Nanobody designs against a pentapeptide repeat-containing protein

A leucine sits in a loop of the pentapeptide repeat-containing protein from Mycobacterium colombiense, and the starting nanobody gathers around it. All structures and binding effects described here are computed predictions, not measurements.

Target: MTTRWVDQEFEGHDFTDDDLSRLQTERVVFTECNFGGANLAESQHRGSAFRNCTFRRTSLWHSTFSQCSMLGSVFVQCRLRPITFDEVDFTLAVLGGIDLRGAGAVAHPAHPLSDQPLMAQPSGP

Starting binder: EVQLVESGGGLVQTGDSLRLSCAASGSDIGKNLTAWFRQAPGKQRELVARVFRREDPIYADFAKVRFTISRDTAKQTVYLQMSSLRPEDTAVYYCAVVEKDKLYWGQGTQVTVSS

Folding the sequences together gives this model.
Amino acid sequence: MTTRWVDQEFEGHDFTDDDLSRLQTERVVFTECNFGGANLAESQHRGSAFRNCTFRRTSLWHSTFSQCSMLGSVFVQCRLRPITFDEVDFTLAVLGGIDLRGAGAVAHPAHPLSDQPLMAQPSGP
Amino acid sequence: EVQLVESGGGLVQTGDSLRLSCAASGSDIGKNLTAWFRQAPGKQRELVARVFRREDPIYADFAKVRFTISRDTAKQTVYLQMSSLRPEDTAVYYCAVVEKDKLYWGQGTQVTVSS
Repeated sequence: MTTRWVDQEFEGHDFTDDDLSRLQTERVVFTECNFGGANLAESQHRGSAFRNCTFRRTSLWHSTFSQCSMLGSVFVQCRLRPITFDEVDFTLAVLGGIDLRGAGAVAHPAHPLSDQPLMAQPSGP
Repeated sequence: EVQLVESGGGLVQTGDSLRLSCAASGSDIGKNLTAWFRQAPGKQRELVARVFRREDPIYADFAKVRFTISRDTAKQTVYLQMSSLRPEDTAVYYCAVVEKDKLYWGQGTQVTVSS
């Protein structure tokens, strides 16, 4: 059975260590949610937003994000390969490993889409 | 409405320090994602540093040793302390705040680092 969420909003929700594998979302908004240690493998997301969310040690492999926003979200030590991003806004998002001694701001991607940092260009002037 | 005004830029020499300020109104920088970006001539705008609520700041690799972002929430002012400046740091520096799902920008302040 595939769990599907549509037109819902989650604010400040704690999804840490949850099994959300194969989750499908459509127009779902996550604001300041914590996905640390969560399993989002094989999940599919369309028109959804993850605003200021934390993905620390989150499994995201085989996931698809279409027409989504990752505004301000932080991905640290995630399992991202393979992953599909199609029309995703990464404004102020951070991808890659993190060293807390100076808090690296540059994404360090390990995914099939690119071998370069995925720190997205901001929309704006 | 959100308004951001950067100041503190100028012409300095290699090795100098400089502190940029950004006065914010219409947004609570203590709660909202706040950042510094820079844009050198002919290049894309790039993140320098960001800070969100009480979390540790996150820096671009070029900035994490030499630059420090900080805030004074009572004055609603964001700072960027820059040290050991180099010619490649020459750029217009912009502060930015996310209010809800929209990114707001200041007009920028020019930093020029000569040899």

That leucine is target L92. Binder L33, F37 and L47 pack against it, and binder R50 hydrogen-bonds to its backbone and that of target G72. Nearby, target E32 and R51 form salt bridges with binder R53 and D101 respectively.

Numbering is sequential along each chain, with no antibody scheme. Substitutions are always in the binder, and each design is built from and compared with the best so far, the incumbent.

Problem 1. The first design carries L33I, A35P, I58D and Y59N. In CDR1, L33 packs on target L92 and A35 grazes it. In CDR2, I58 rests on target V94 and Y59 has no steady partner. Identify the impact on predicted binding strength.

Solution. It decreases sharply, and no reliable pose emerges. A charge against valine or a proline straining the backbone could each be responsible.

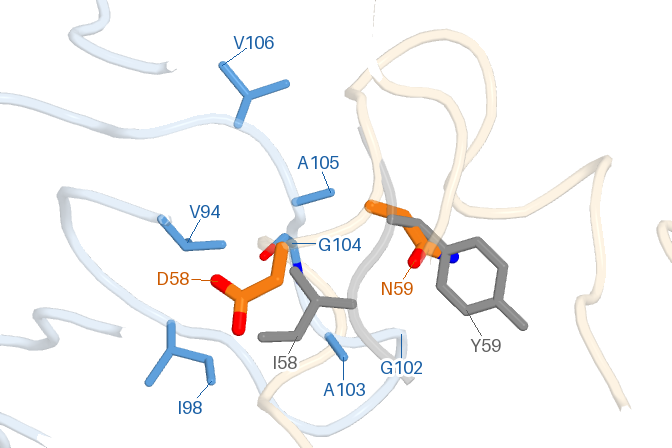
I58D and Y59N, overlaid on the earlier pose near target V94 and I98, with old side chains gray, new ones orange and target residues blue. Dashes in these pictures mark polar contacts in a single prediction; the description keeps to bonds found in a majority of the models.

Problem 2. Take F52Y, I58T, D101E and L103R. F52 lies against target E32 and N52, and I58 against target V94. In CDR3, D101 pairs with target R51, while L103 brushes target T91, L92 and P122. Is this a predicted downgrade?

Solution. Yes, a large one, with no dependable placement. Threonine and arginine bring polarity to largely nonpolar contacts, a plausible but unisolated cost.

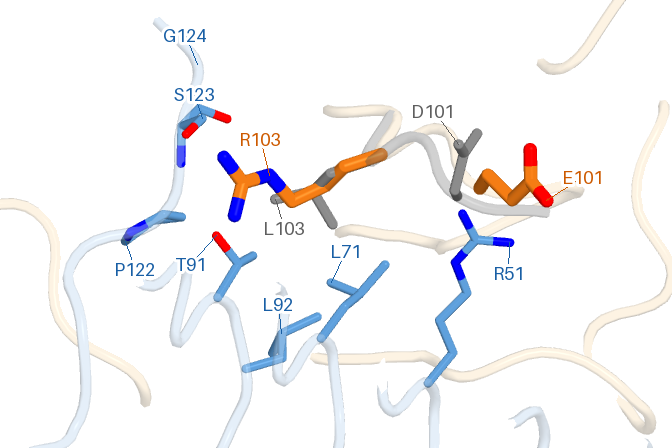
L103R and D101E, overlaid on the earlier pose near target R51, T91 and L92.

Problem 3. F52 packs on target E32 and N52, and CDR3's V98 on target L71. Would F52Y with V98S likely compromise the modelled hold?

Solution. Yes, likely. Y52 keeps its packing and adds a hydrogen bond to target E32, but S98 only skims target L71 and L92. The lost nonpolar contact may outweigh the new bond, though tyrosine could carry its own cost.

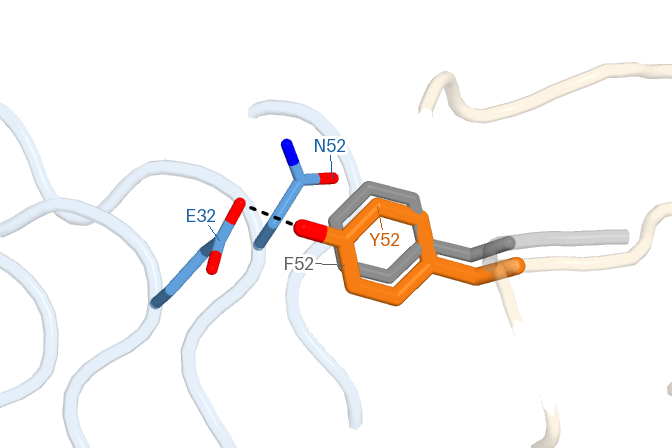
F52Y beside target E32 and N52.

Problem 4. L33 presses on target L92, and CDR2's D56 has no stable contact. Say what L33E and D56Y do to the predicted interaction.

Solution. They loosen it greatly, leaving the pose uncertain. Glutamate would shed water beside a leucine that offers no compensating charge, making it the likelier culprit.

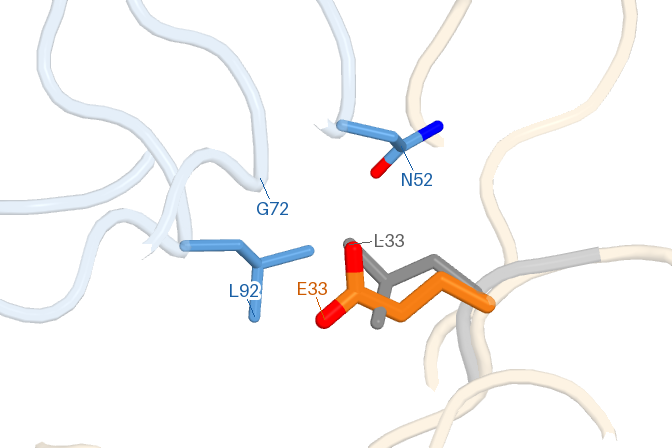
L33E, overlaid on the earlier pose near target G72 and L92.

Problem 5. The next design has I58Q and Y59Q, of which only position 58 starts with a steady partner, target V94. Tag its predicted binding: better, worse or tie.

Solution. Worse. The binder shifts, with Q58 still on target V94 and Q59 unengaged. A polar amide probably suits valine less well than isoleucine does, even when contact survives.

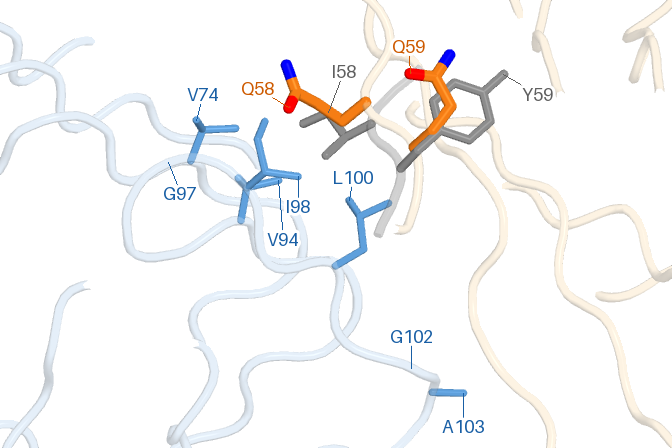
I58Q and Y59Q near target V74 and V94.

Problem 6. P57, in CDR2, makes no lasting contact, while I58 covers target V94. Are P57H and I58M a help, a hindrance or neither for predicted binding?

Solution. A major hindrance, with no trustworthy pose. Methionine is nonpolar too, so isoleucine's branched shape may matter, or removing proline may unsettle the loop.

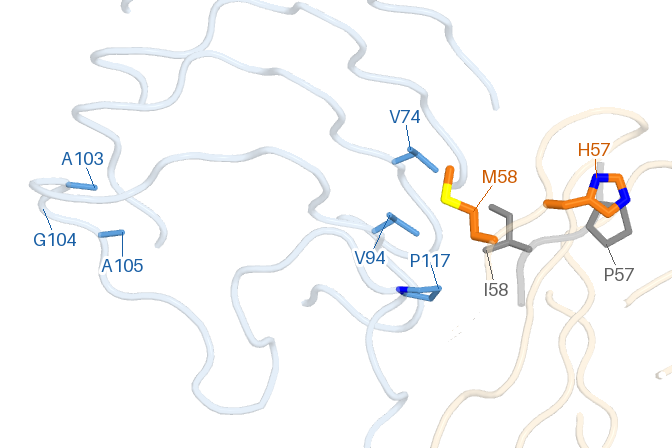
I58M and P57H near target V74 and V94.

Problem 7. Consider F52L, D56G, I58F and K100R. F52 meets target E32 and N52, I58 meets target V94, and D56 and K100 lack steady partners. Identify the impact on computed binding strength.

Solution. It falls steeply, and the binder has no clear position. Both packing residues stay hydrophobic but change shape, which may spoil the fit; glycine may also loosen CDR2.

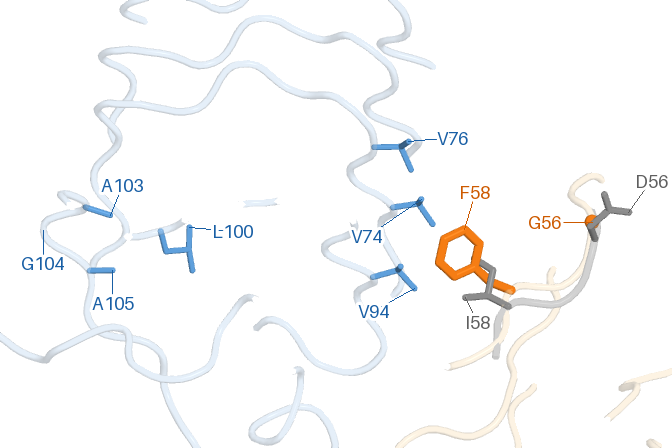
I58F and D56G near target V74, V76 and V94.

Problem 8. L33 sits on target L92, whereas CDR3's K100 holds nothing steadily. Should L33S with K100M be considered a predicted downgrade?

Solution. Yes, a severe one, without a credible pose. Small, polar serine probably leaves the target leucine poorly covered.

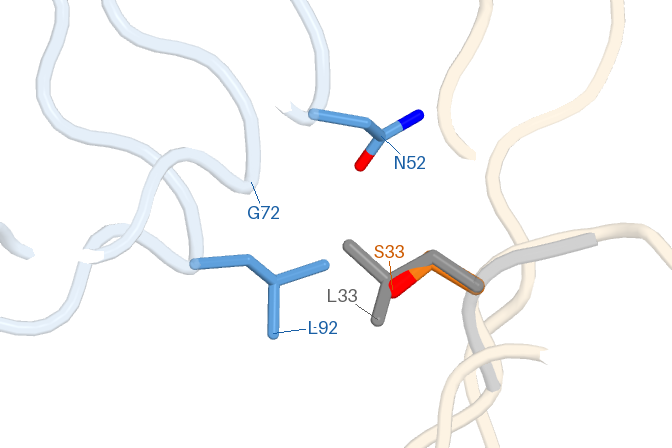
L33S, overlaid on the earlier pose near target G72 and L92.

Problem 9. A35 grazes target L92, F52 packs on target E32 and N52, and D56 and P57 have no regular partners. Would A35I, F52Y, D56N and P57E compromise the modelled hold?

Solution. Yes, badly, and the placement becomes unreliable. Y52 still allows a pose in design 3, so crowding at 35 or the lost proline may contribute.

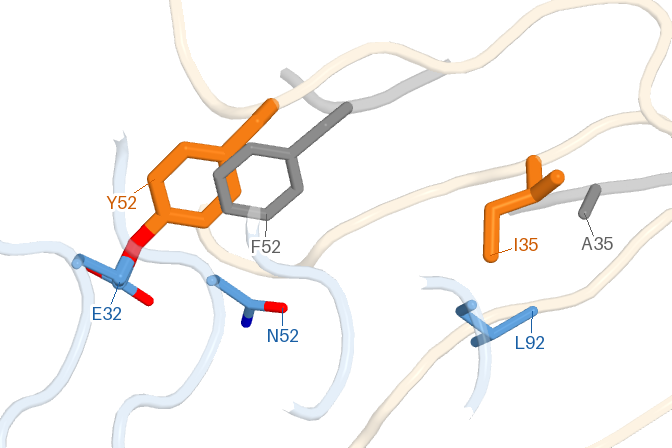
F52Y and A35I near target E32, N52 and L92.

Problem 10. D101 packs against target R51 and forms a salt bridge with it; P57 has no steady contact. Say what P57M and D101I do to the computed interaction.

Solution. They loosen it drastically, and no convincing pose remains. Isoleucine cannot pair with arginine's charge, but the proline is also gone again, so the cause is ambiguous.

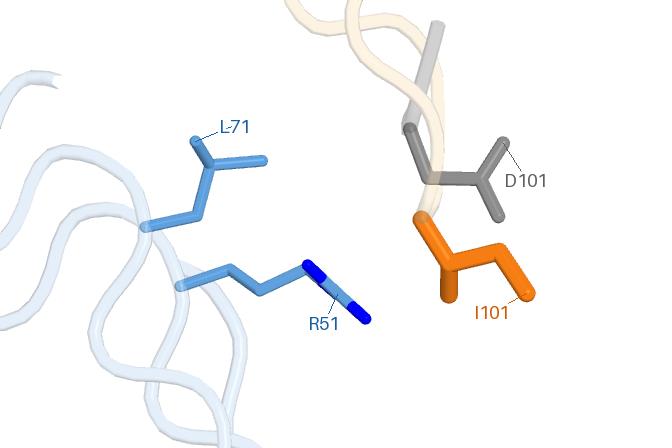
D101I beside target R51 and L71.

Problem 11. L33 contacts target L92, and Y59 has no consistent partner. Tag the predicted binding of L33I with Y59A: better, worse or tie.

Solution. Far worse, with the pose unresolved. Isoleucine branches closer to the backbone and may fit less well than leucine. Alternatively, Y59 may support the binder's own structure.

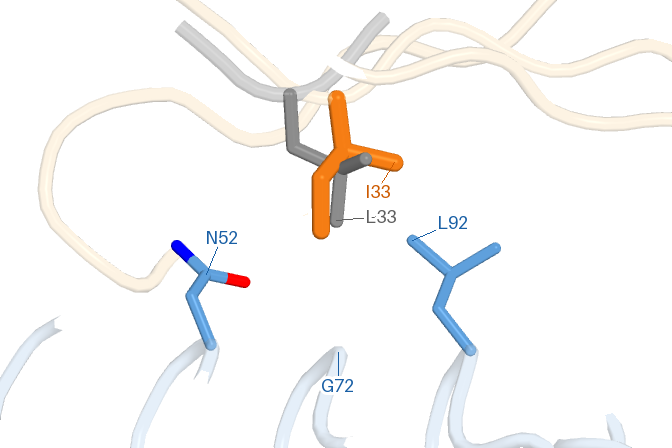
L33I near target G72 and L92.

Problem 12. In CDR2, R53 forms a salt bridge with target E32, and E55 has no stable contact. What is the verdict on R53K and E55R for predicted binding: help, hindrance or neither?

Solution. A help, and both carry forward in the new incumbent. The binder shifts, K53 keeps the salt bridge, and R55 lightly touches target E32, N52 and T54. Turning a negative charge positive near a target glutamate plausibly helps, although neither substitution is tested alone.

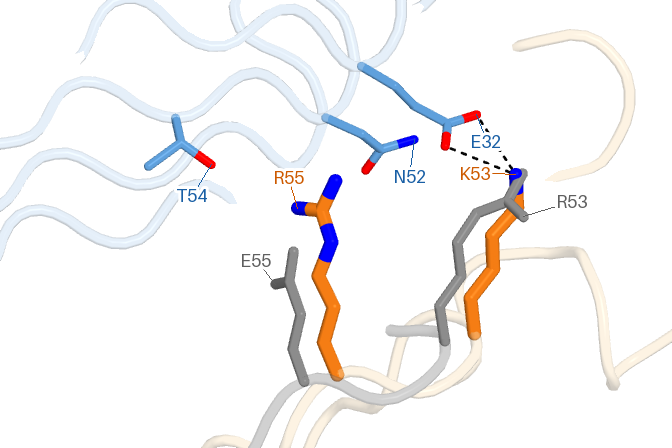
R53K and E55R near target E32, N52 and T54.

Problem 13. Take F52Q, K53H, R55Y and Y59L. F52 packs on target E32 and N52, K53 pairs with that glutamate, R55 brushes both and target T54, and Y59 is unengaged. Identify the impact on predicted binding strength.

Solution. It drops heavily, with no secure pose. Losing the phenyl ring and both positive charges probably undoes the match around target E32.

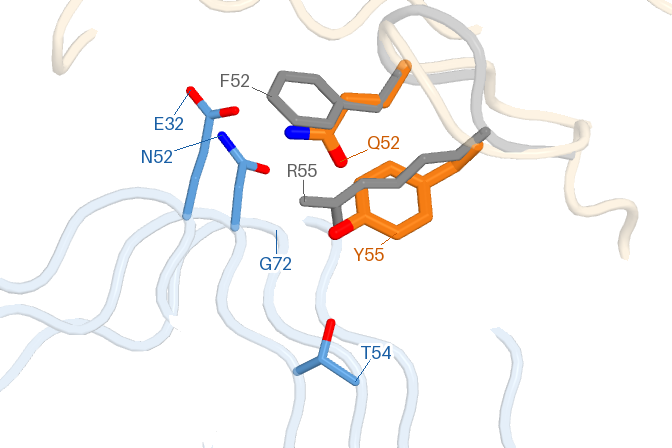
R55Y and F52Q, overlaid on the earlier pose near target E32, N52 and T54.

Problem 14. A35 and L103 both skim target L92, and L103 also grazes target T91. Is A35L with L103Y a predicted downgrade from the incumbent?

Solution. Yes, a large one, and the placement is doubtful. Both side chains grow, suggesting that light contact need not mean spare room.

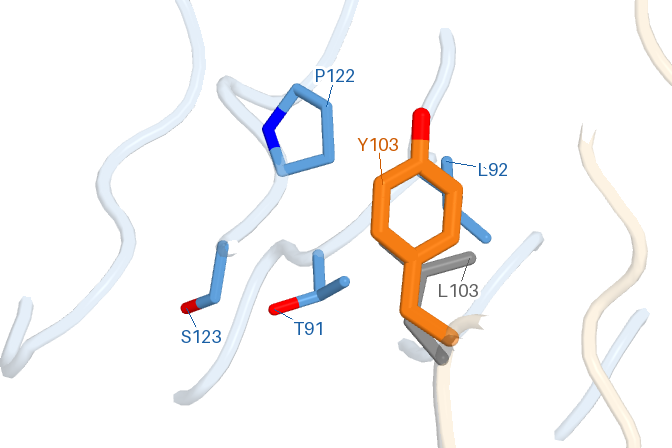
L103Y near target T91, L92 and P122.

Problem 15. F52 rests on target E32 and N52, while V98 now only brushes target L71 and L92. Would F52R with V98F compromise the modelled hold?

Solution. Yes, severely; no firm pose results. Arginine could complement the glutamate but gives up the ring's packing, and phenylalanine may be too bulky at 98.

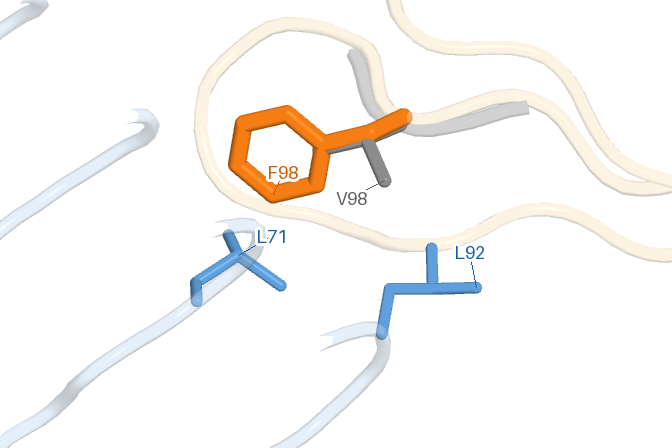
V98F, overlaid on the earlier pose near target L71 and L92.

Problem 16. CDR2's R50 bonds to the backbone of target G72 and L92 and packs on target V94. D101 pairs with target R51 and touches target L71. R55 skims target E32, N52 and T54, and L103 skims target T91 and L92. Say what R50Y, R55H, D101E and L103Y do to the predicted interaction.

Solution. They loosen it greatly, leaving no reliable pose. Tyrosine is unlikely to reproduce arginine's backbone bonds, though the other substitutions may share the blame.

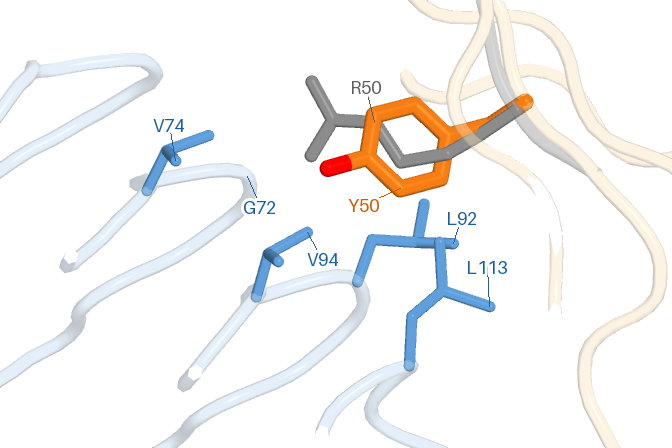
R50Y, overlaid on the earlier pose near target G72, L92 and V94.

Problem 17. CDR1's I29 has no steady partner, and V98 grazes target L71 and L92. Tag the predicted binding of I29V with V98L: better, worse or tie.

Solution. Tie, so the incumbent stays. In a shifted pose, L98 packs on both target leucines, R55 hydrogen-bonds to target T54, and V29 remains unengaged. The contacts do not explain the lack of gain.

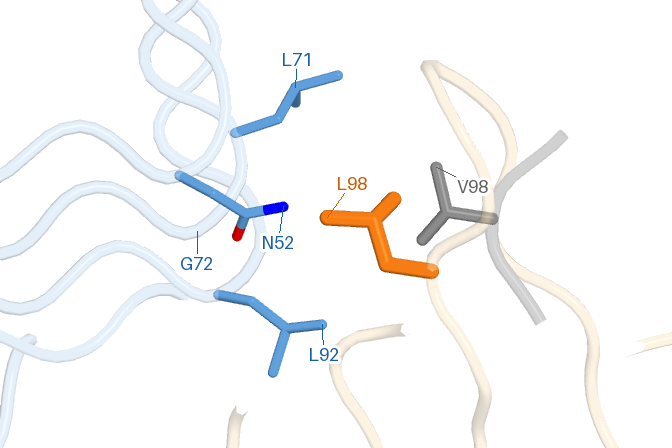
V98L near target L71 and L92.

Problem 18. Consider T34V in CDR1, R54N and D56E in CDR2, and V98L. Of the old residues, only V98 touches the target, lightly, at L71 and L92. Help, hindrance or neither for predicted binding?

Solution. A help, and all four enter the new incumbent. The pose shifts: L98 packs on both target leucines, L33 reaches target G72, and R55 bonds to target T54, while D101 loses its packing on target R51. V34, N54 and E56 make no steady contact. Since V98L only ties alongside I29V, they may help indirectly by shaping the loops.

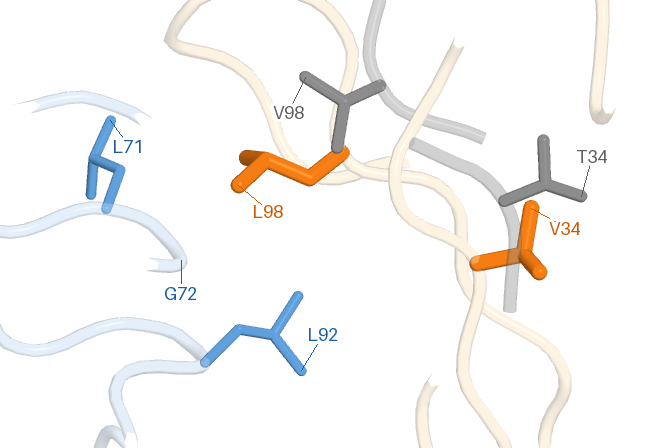
V98L and T34V near target L71, G72 and L92.

Problem 19. L33 now packs on target G72 and L92, while D101 merely brushes target R51 and L71. Identify the impact of L33S and D101I on computed binding strength.

Solution. It decreases sharply, with no dependable pose. D101 has little contact to lose, so suspicion falls on serine, as in design 8, although D101I also appears in the much weaker design 10.

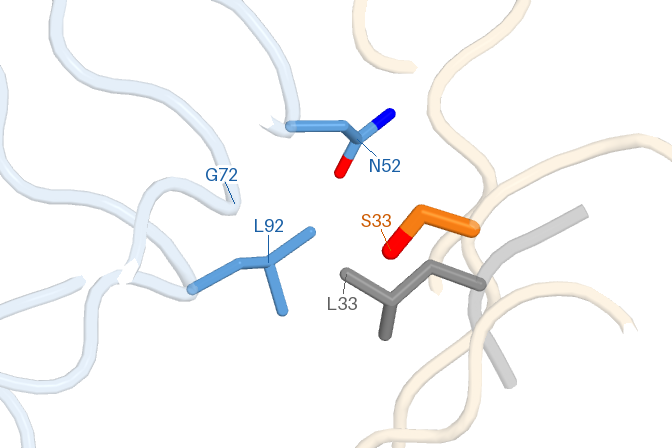
L33S near target G72 and L92.

Design 18 is the best overall, carrying T34V, R53K, R54N, E55R, D56E and V98L. It is predicted to bind far better than the start, with moderate confidence in its interface.

Final binder: EVQLVESGGGLVQTGDSLRLSCAASGSDIGKNLVAWFRQAPGKQRELVARVFKNREPIYADFAKVRFTISRDTAKQTVYLQMSSLRPEDTAVYYCAVLEKDKLYWGQGTQVTVSS

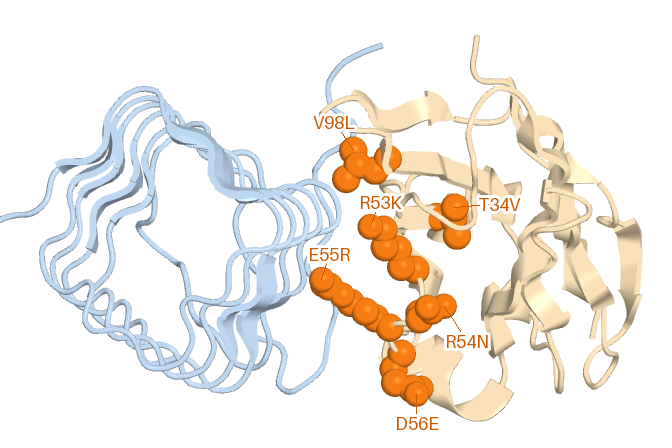
The final complex, with the target pale blue, the binder pale orange and side chains that differ from the start as orange spheres.

The predictions favor a closely fitted nonpolar surface around target L92, supplied by binder L33, F37 and L98, with L98 also covering target L71. Binder I58 lies on target V74 and V94, and binder L47 on target P117. Leucine at 33 and isoleucine at 58 look particularly well matched, since even hydrophobic replacements appear only in weaker designs.

On the polar side, they favor binder R50 bonding to the backbone of target G72 and L92, F52 against target E32 and N52, and K53 pairing with target E32. Binder R55 adds hydrogen bonds to target T54 and the backbone of target N52. The starting salt bridge to target R51 is absent from the best design.

They disfavor polar residues at binder positions 33, 58 and 98, an aromatic ring at 98, added bulk at 35 and 103, and replacing R50, F52, P57 or Y59. Because every design changes several residues, these preferences are inferences from combinations.